# Design review: a minibinder against a Corynebacterium hotdog fold thioesterase

The starting design is a helical minibinder of 83 residues, and modelling finds no reliable way to seat it on its target, a hotdog fold thioesterase from Corynebacterium. All structures and binding outcomes here are computed predictions, not laboratory measurements.

Target sequence: MDLMKAINEIGEGPATEQQLEAINNRASGYSALLGLKFIALSQQEVVAELAVGEHHLQPAGLVNGGVYCGIGETVGSLAGMVCAPGRSIVGVNNSTDFIASVKAGVITAVCRPIQLGNRTQLFEIIMSHEGNEVARTILRTMVR

Starting binder sequence: MSEEEARLMRLLIRDYYAYMSPEDRVFARRVANILAFYGAEAVSREDLLRALRIAEEAVDASGSSSAAKNRRRIRELERAVRS

Folding the sequences together gives this model.
Amino acid sequence: MDLMKAINEIGEGPATEQQLEAINNRASGYSALLGLKFIALSQQEVVAELAVGEHHLQPAGLVNGGVYCGIGETVGSLAGMVCAPGRSIVGVNNSTDFIASVKAGVITAVCRPIQLGNRTQLFEIIMSHEGNEVARTILRTMVR
Amino acid sequence: MSEEEARLMRLLIRDYYAYMSPEDRVFARRVANILAFYGAEAVSREDLLRALRIAEEAVDASGSSSAAKNRRRIRELERAVRS
Repeated sequence: MDLMKAINEIGEGPATEQQLEAINNRASGYSALLGLKFIALSQQEVVAELAVGEHHLQPAGLVNGGVYCGIGETVGSLAGMVCAPGRSIVGVNNSTDFIASVKAGVITAVCRPIQLGNRTQLFEIIMSHEGNEVARTILRTMVR
Repeated sequence: MSEEEARLMRLLIRDYYAYMSPEDRVFARRVANILAFYGAEAVSREDLLRALRIAEEAVDASGSSSAAKNRRRIRELERAVRS
């Protein structure tokens, strides 16, 4: 079963534990490289976590800003697929603010739709660490 | 509890999942999901308090420099649940 079929089976959500496992086992490419783990999926909200490792760090030992951009892009694109079942989604614009530094631990990303149109979608991805917001992405996608 | 308080509760539970036991993580995740999709009124007071206790234990286990702040936030949420 491919990733798109697994996503379509969720419907509106929330995804069951088995459906989450299926999605995480099929995540590949950049999502797998980042080390993202999806822990909630629905049309209202997508949640992922990332355990910070050495390969996420810039030379001064802080999480590289690009990691936050990557989290926002990946989580937001999955939310786009969940919100437009059976449709192809591509990112159009990723605007990410870096709010606070992180050295270690877990970053949690929570994605919620701002606007769901027929041809485009807009998502907010709020990233937190130890109870504080550390980054925020606004992702615009196109529905094909 | 208010929508803002429910959001803070979900944030704390989710940020500290990795420091919970497997059993506690399952319970806390269920509460966080119900809060997100159905609201605090769909969770019993007892279950809200149990999830907050699990979160506090996870904050303590994390060794976080934010532990005092988050412990205070959890105490405030407990007060809100009981009121």

Each variant changes the binder and is compared with its parent, the best design up to that point.

## 1. Y19F+A36K

The predicted effect of Y19F+A36K on binding is negative. Position 19, in the binder's first helix, loses its hydroxyl, while position 36, in the second, trades a methyl group for a long, positively charged side chain. Neither design docks convincingly, so contacts cannot explain the loss. The starting design remains the parent.

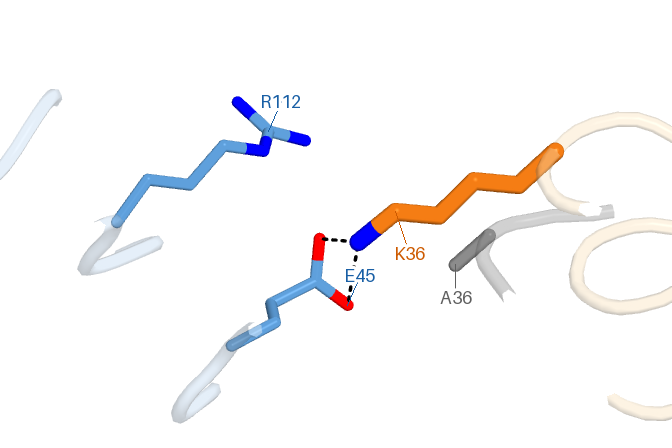
A36K is shown with target Glu45 and Arg112, with the old side chain in gray, the new one in orange and target residues in blue. In every panel, a dashed line is a polar contact in that particular model; the text counts only contacts that most of the models share.

## 2. F37K+S66L

Modelling suggests that with F37K+S66L the binder loses affinity. An aromatic ring in helix 2 becomes a charged lysine, and a small polar loop residue becomes hydrophobic. The binder's placement is uncertain before and after, and both changes are dropped.

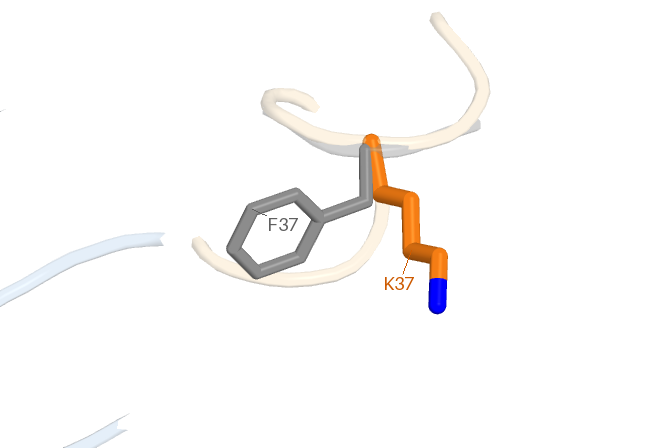
F37K is shown with the old binder laid onto the new pose, with no target residue near enough to draw.

## 3. L11E+A36V

With L11E+A36V, the binder is expected to hold the target less firmly. Helix 1 gains a negative charge in place of leucine, and helix 2 gains a branched valine. Valine generally suits a helix less well than alanine, which may contribute, but there is no dependable interface to inspect. The parent stays.

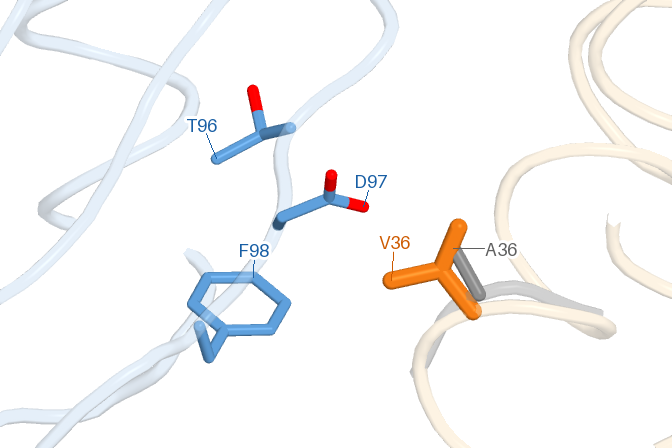
A36V is shown with target Thr96, Asp97 and Phe98, with the old binder laid onto the new pose.

## 4. Y16R+F37Y

Taken as a pair, Y16R+F37Y appears in the model to disfavor binding. Arginine replaces an aromatic residue in helix 1, and the ring at position 37 in helix 2 gains a hydroxyl. Without a settled pose the cause remains open, and neither change is kept.

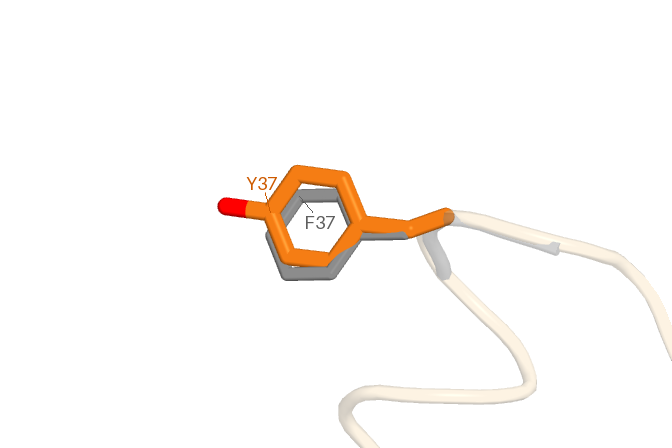
F37Y is shown with the old binder overlaid on the new pose and no target residue within drawing range.

## 5. A18E+F37L+Y38K

The A18E+F37L+Y38K variant is predicted to bind more loosely than the parent. It adds an acid to helix 1 and replaces neighboring aromatics in helix 2 with leucine and lysine. Docking is again too uncertain to assign a cause, and the variant is set aside.

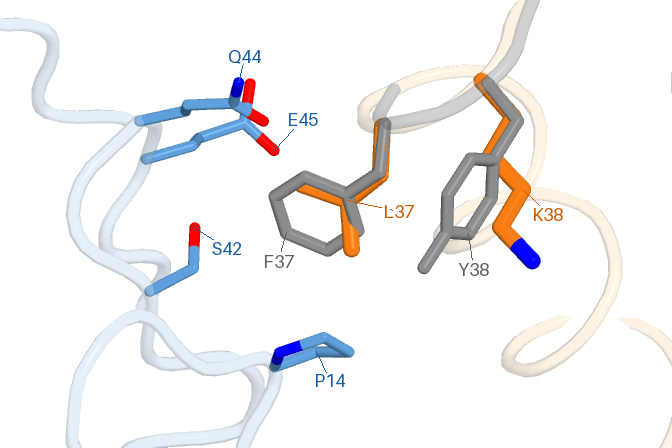
F37L and Y38K are shown with target Pro14, Ser42, Gln44 and Glu45.

## 6. A36L+S66N+N70D

The computed effect of A36L+S66N+N70D on binding is negative. Helix 2 gains a larger hydrophobic side chain, the loop serine becomes an amide, and an amide in helix 4 becomes an acid. No trustworthy contacts account for the result. The starting design is still the parent.

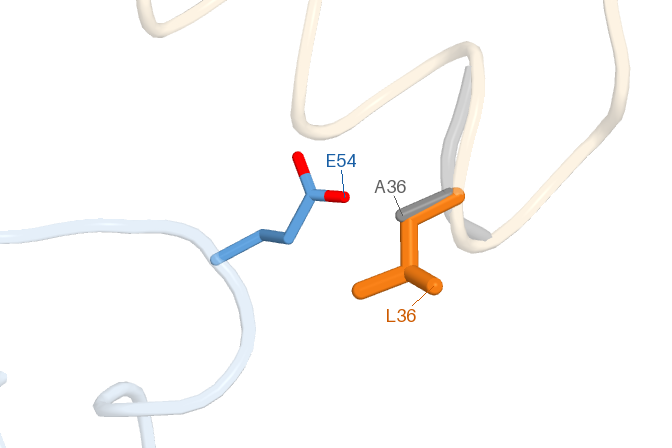
A36L is shown with target Glu54, with the old binder laid onto the new pose.

## 7. R14Y+V26R

Modelling suggests that with R14Y+V26R the binder gains affinity. Where the parent has no defined seat, this variant settles on the target. Binder Tyr14, in helix 1, lies against the target's strand residues Ile39 and Val47, and its backbone hydrogen-bonds to target Thr108. Binder Arg26, in helix 2, rests against Glu17 on a target helix and forms a salt bridge with it.

An aromatic ring plausibly suits that hydrophobic patch better than arginine does, while the new arginine offers Glu17 a charge that valine cannot. Either or both could drive the gain. Both are carried forward in the new parent.

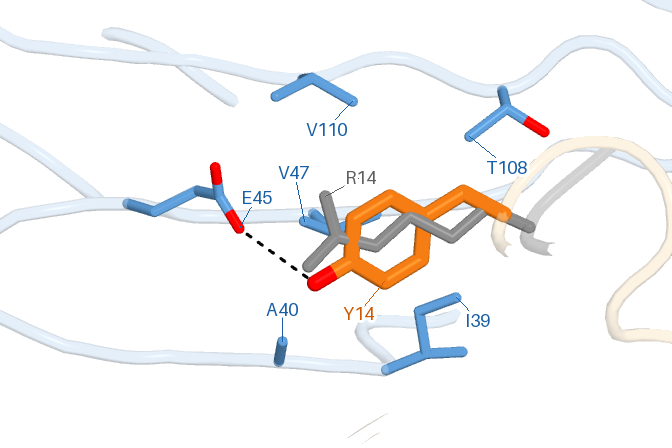
R14Y is shown with target Ile39, Ala40, Glu45, Val47, Thr108 and Val110.

## 8. Y14H+Y17P+R26W

With Y14H+Y17P+R26W, the binder is predicted to hold the target far less firmly. In the parent, binder Tyr14 and Tyr17 both cover target Ile39 from helix 1, and binder Arg26 pairs with target Glu17. The variant can no longer be placed reliably.

Each change is a plausible culprit: histidine is smaller and more polar than tyrosine, proline tends to break a helix, and tryptophan cannot form a salt bridge. None is kept.

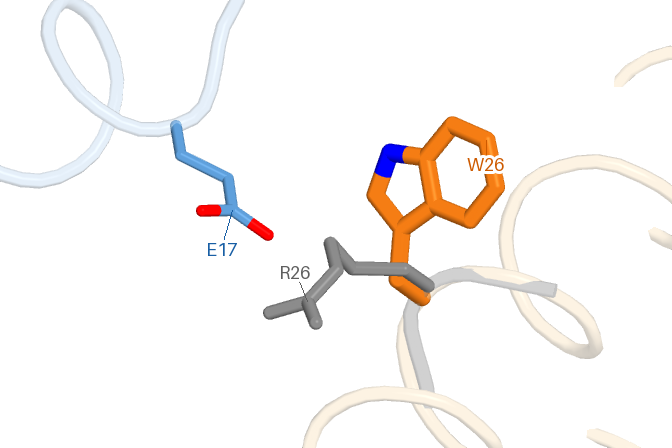
R26W is shown with target Glu17, with the variant laid onto the parent's pose.

## 9. Y17F+A36L+R45K

Taken as a set, Y17F+A36L+R45K appears in the model to favor binding strongly. Binder Phe17 keeps the contact with target Ile39, suggesting that the ring suffices without a hydroxyl. In helix 2, Ala36 only grazes target Gln44, Glu45 and Arg112, whereas Leu36 packs against Glu45, presumably helped by its longer reach. Binder position 45, in helix 3, makes no consistent contact as arginine or lysine.

Elsewhere, binder Tyr14, Tyr19 and Asn33 gain packing against target Val110, Val106 and Pro14, respectively, and binder Arg7 no longer sits near the like charge of target Arg136. Binder Leu11 loses its contact with target Ser128, and binder Arg29 its salt bridge to target Glu17. Broader nonpolar packing may explain the gain, though no single change can be credited. This variant becomes the parent.

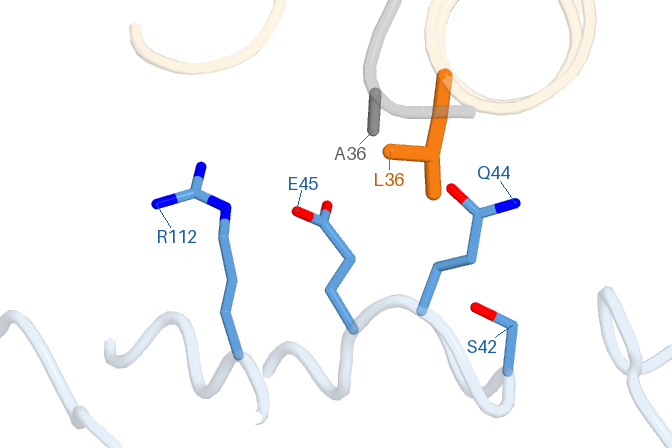
A36L is shown with target Ser42, Gln44, Glu45 and Arg112.

## 10. R29N+N70H

The R29N+N70H variant is predicted to bind much more loosely than the parent. Binder Arg29, in helix 2, lies against target Leu20 and hydrogen-bonds to the backbone of target Ile39. Binder Asn70, in helix 4, bonds to the backbone of target Glu130. With both replaced, the pose becomes uncertain.

Asparagine is probably too short to do both of the arginine's jobs, although a poor fit of histidine may also matter. The parent stays.

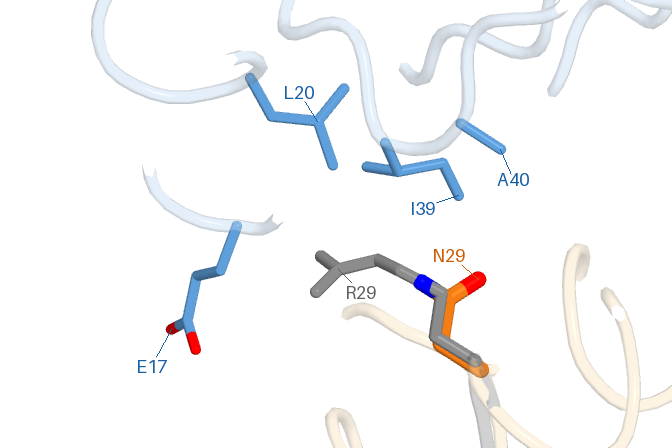
R29N is shown with target Glu17, Leu20, Ile39 and Ala40, with the variant laid onto the parent's pose.

## 11. Y14E+F37P

The predicted effect of Y14E+F37P on binding is strongly negative. The parent's Tyr14 covers target Val47 and Val110 and hydrogen-bonds to Glu45 and, through its own backbone, Thr108. Its Phe37 rests on target Gly13, Pro14 and Ser42. The variant has no dependable pose.

Glutamate would put a negative charge on a nonpolar patch beside an acid, while proline removes the aromatic ring and may distort helix 2. Either could be enough, and both are discarded.

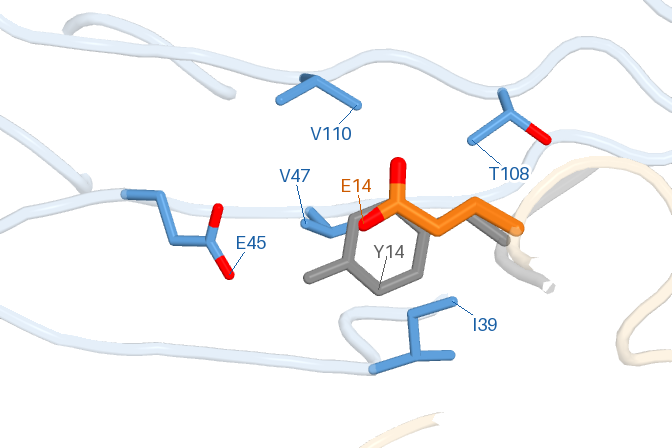
Y14E is shown with target Ile39, Glu45, Val47, Thr108 and Val110.

## 12. Y14H+L36N

Modelling suggests that with Y14H+L36N the binder loses a great deal of affinity. Binder His14 still touches target Val110 but lacks the tyrosine's hydrogen bonds and its contact with Val47. Binder Asn36 lies against target Arg112 instead of Glu45. Binder Tyr19, Arg29 and Asn33 also lose their packing against target Val106, Leu20 and Pro14.

Binder Asp15 gains contacts with target His129 and Glu130, and binder Ser66 bonds to Glu130. These additions apparently cannot offset the lost hydrophobic packing. The parent is unchanged.

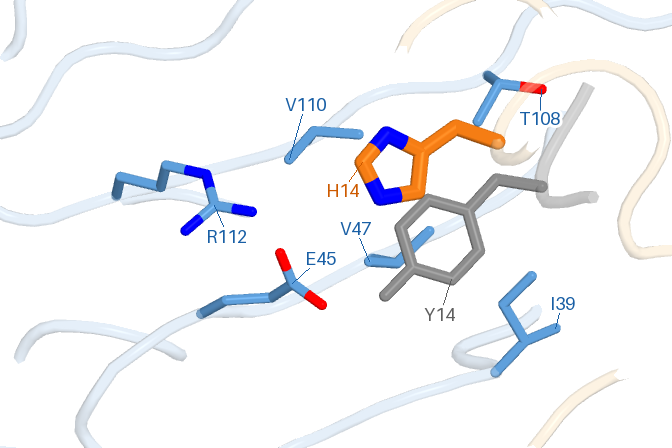
Y14H is shown with target Ile39, Glu45, Val47, Thr108, Val110 and Arg112.

## 13. L11I+N70A+R73K

With L11I+N70A+R73K, the binder is expected to hold the target about as firmly as before. In helix 1, Leu11 touches target Gly131, whereas Ile11 touches Val110. In helix 4, Asn70 and Arg73 bond to the target backbone at Glu130 and Gly131, while their replacements make no lasting contact. Binder Tyr14 and Asp15 lose hydrogen bonds to target Thr108, Asp15 also loses one to Gly131, and binder Ala18 gains packing against target Val106.

These hydrogen bonds may contribute little, or the new packing may compensate for them. The parent is retained.

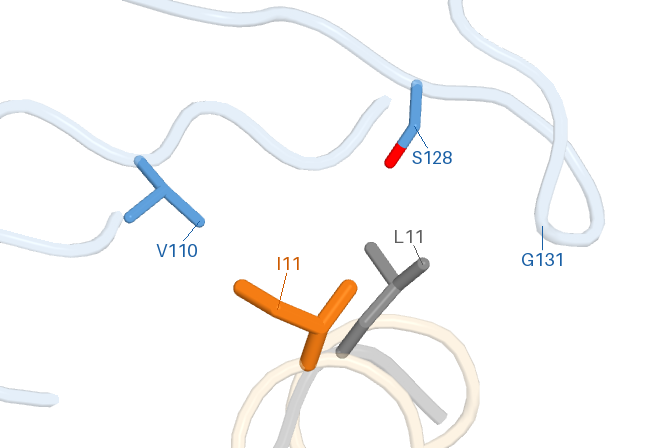
L11I is shown with target Val110, Ser128 and Gly131.

## 14. R29P+N33D

Taken together, R29P+N33D appears in the model to disfavor binding sharply. In the parent's helix 2, Arg29 spans target Leu20 and the Ile39 backbone, and Asn33 rests on target Pro14. The variant no longer docks convincingly.

Proline lacks arginine's reach and may kink the helix, while aspartate brings negative charge toward the region around target Glu17. This second loss involving Arg29 suggests that it matters, though neither variant isolates it. Both changes are dropped.

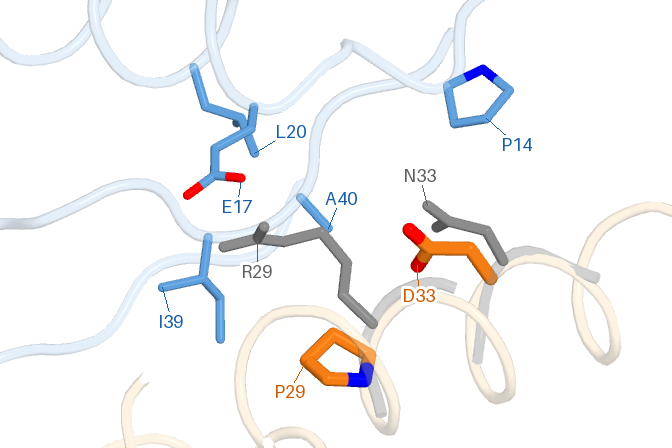
R29P and N33D are shown with target Pro14, Glu17, Leu20, Ile39 and Ala40, with the variant laid onto the parent's pose.

## 15. D15S+F37L

The D15S+F37L variant is predicted to bind more tightly than the parent. In helix 1, Ser15 keeps the aspartate's hydrogen bond to the backbone of target Gly131 but gives up its contacts with Thr108 and Ser128. In helix 2, Leu37 stays on target Pro14 and trades Gly13 and Ser42 for Gln44. Binder Ser66 gains a hydrogen bond to target Glu130.

Removing a negative charge near Glu130 may help, as may the fit of the leucine. F37L also occurs in variant 5, which fares worse, so background and accompanying changes seem to matter. Both changes are carried forward.

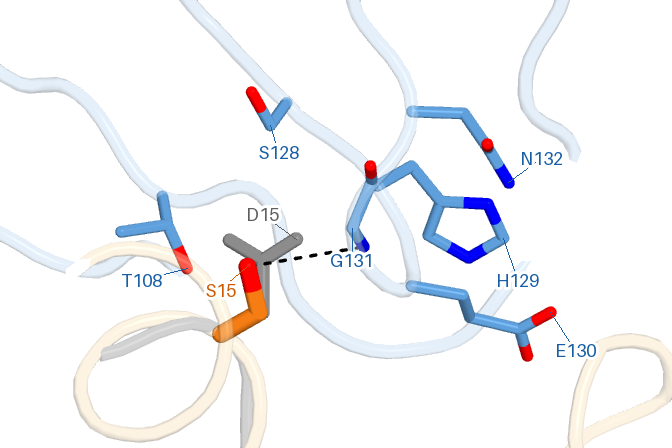
D15S is shown with target Thr108, Ser128, His129, Glu130, Gly131 and Asn132.

## 16. S15Q+R26K

The computed effect of S15Q+R26K on binding is negative. Binder Gln15 keeps the serine's bond to target Gly131, adds bonds to Thr108 and the backbones of Val106 and His129, and packs along Ser128 to Gly131. Binder Lys26, however, only brushes target Glu17, losing the arginine's salt bridge. Binder Arg29 picks up a bridge to Glu17, while binder Ser66 loses its bond to target Asn132.

Losing Arg26 may outweigh the additions, or burying a polar glutamine may cost more than its bonds return. The parent stays.

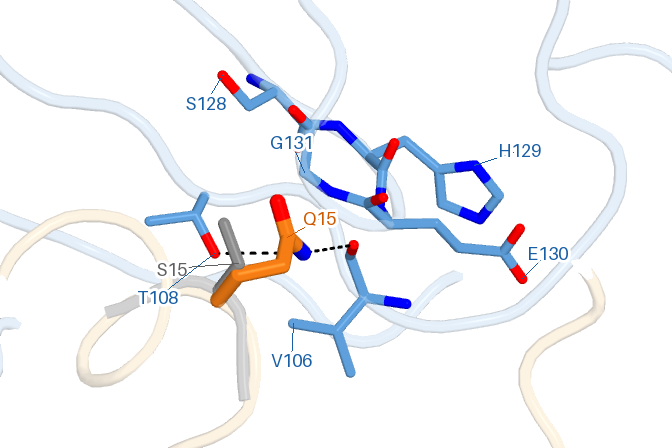
S15Q is shown with target Val106, Thr108, Ser128, His129, Glu130 and Gly131.

## The final design and what the target wants

Variant 15 is the best overall, with far stronger predicted binding than the start. It carries R14Y+D15S+Y17F+V26R+A36L+F37L+R45K, and its interface is modelled with confidence.

Final binder sequence: MSEEEARLMRLLIYSYFAYMSPEDRRFARRVANILLLYGAEAVSKEDLLRALRIAEEAVDASGSSSAAKNRRRIRELERAVRS

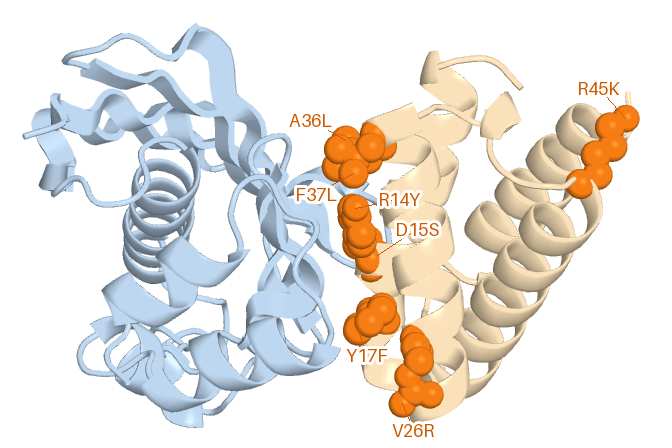
The final complex is shown with the target in pale blue, the binder in pale orange and the side chains that differ from the start as orange spheres.

Every variant combines changes, so preferences at single positions are inferences. The predictions favor aromatic residues on binder helix 1: tyrosine at 14 over target Ile39, Val47 and Val110, supported by Phe17 on Ile39 and Tyr19 on Val106. On helix 2, they favor arginine at 26 for target Glu17, arginine at 29 for Leu20 and the Ile39 backbone, and leucines at 36 and 37 against the surface formed by Pro14, Gln44 and Glu45.

Beside the target's Glu130 and Gly131 loop, they favor a small, neutral serine at binder position 15. Binder Ser64 to Ser66, Lys69, Asn70 and Arg73 add hydrogen bonds around that loop, though the last two appear replaceable.

The predictions argue against histidine or glutamate at binder position 14, proline in the contacting helices, and replacing Arg26 or Arg29. They favor preserving hydrophobic packing and these arginines over simply adding hydrogen bonds.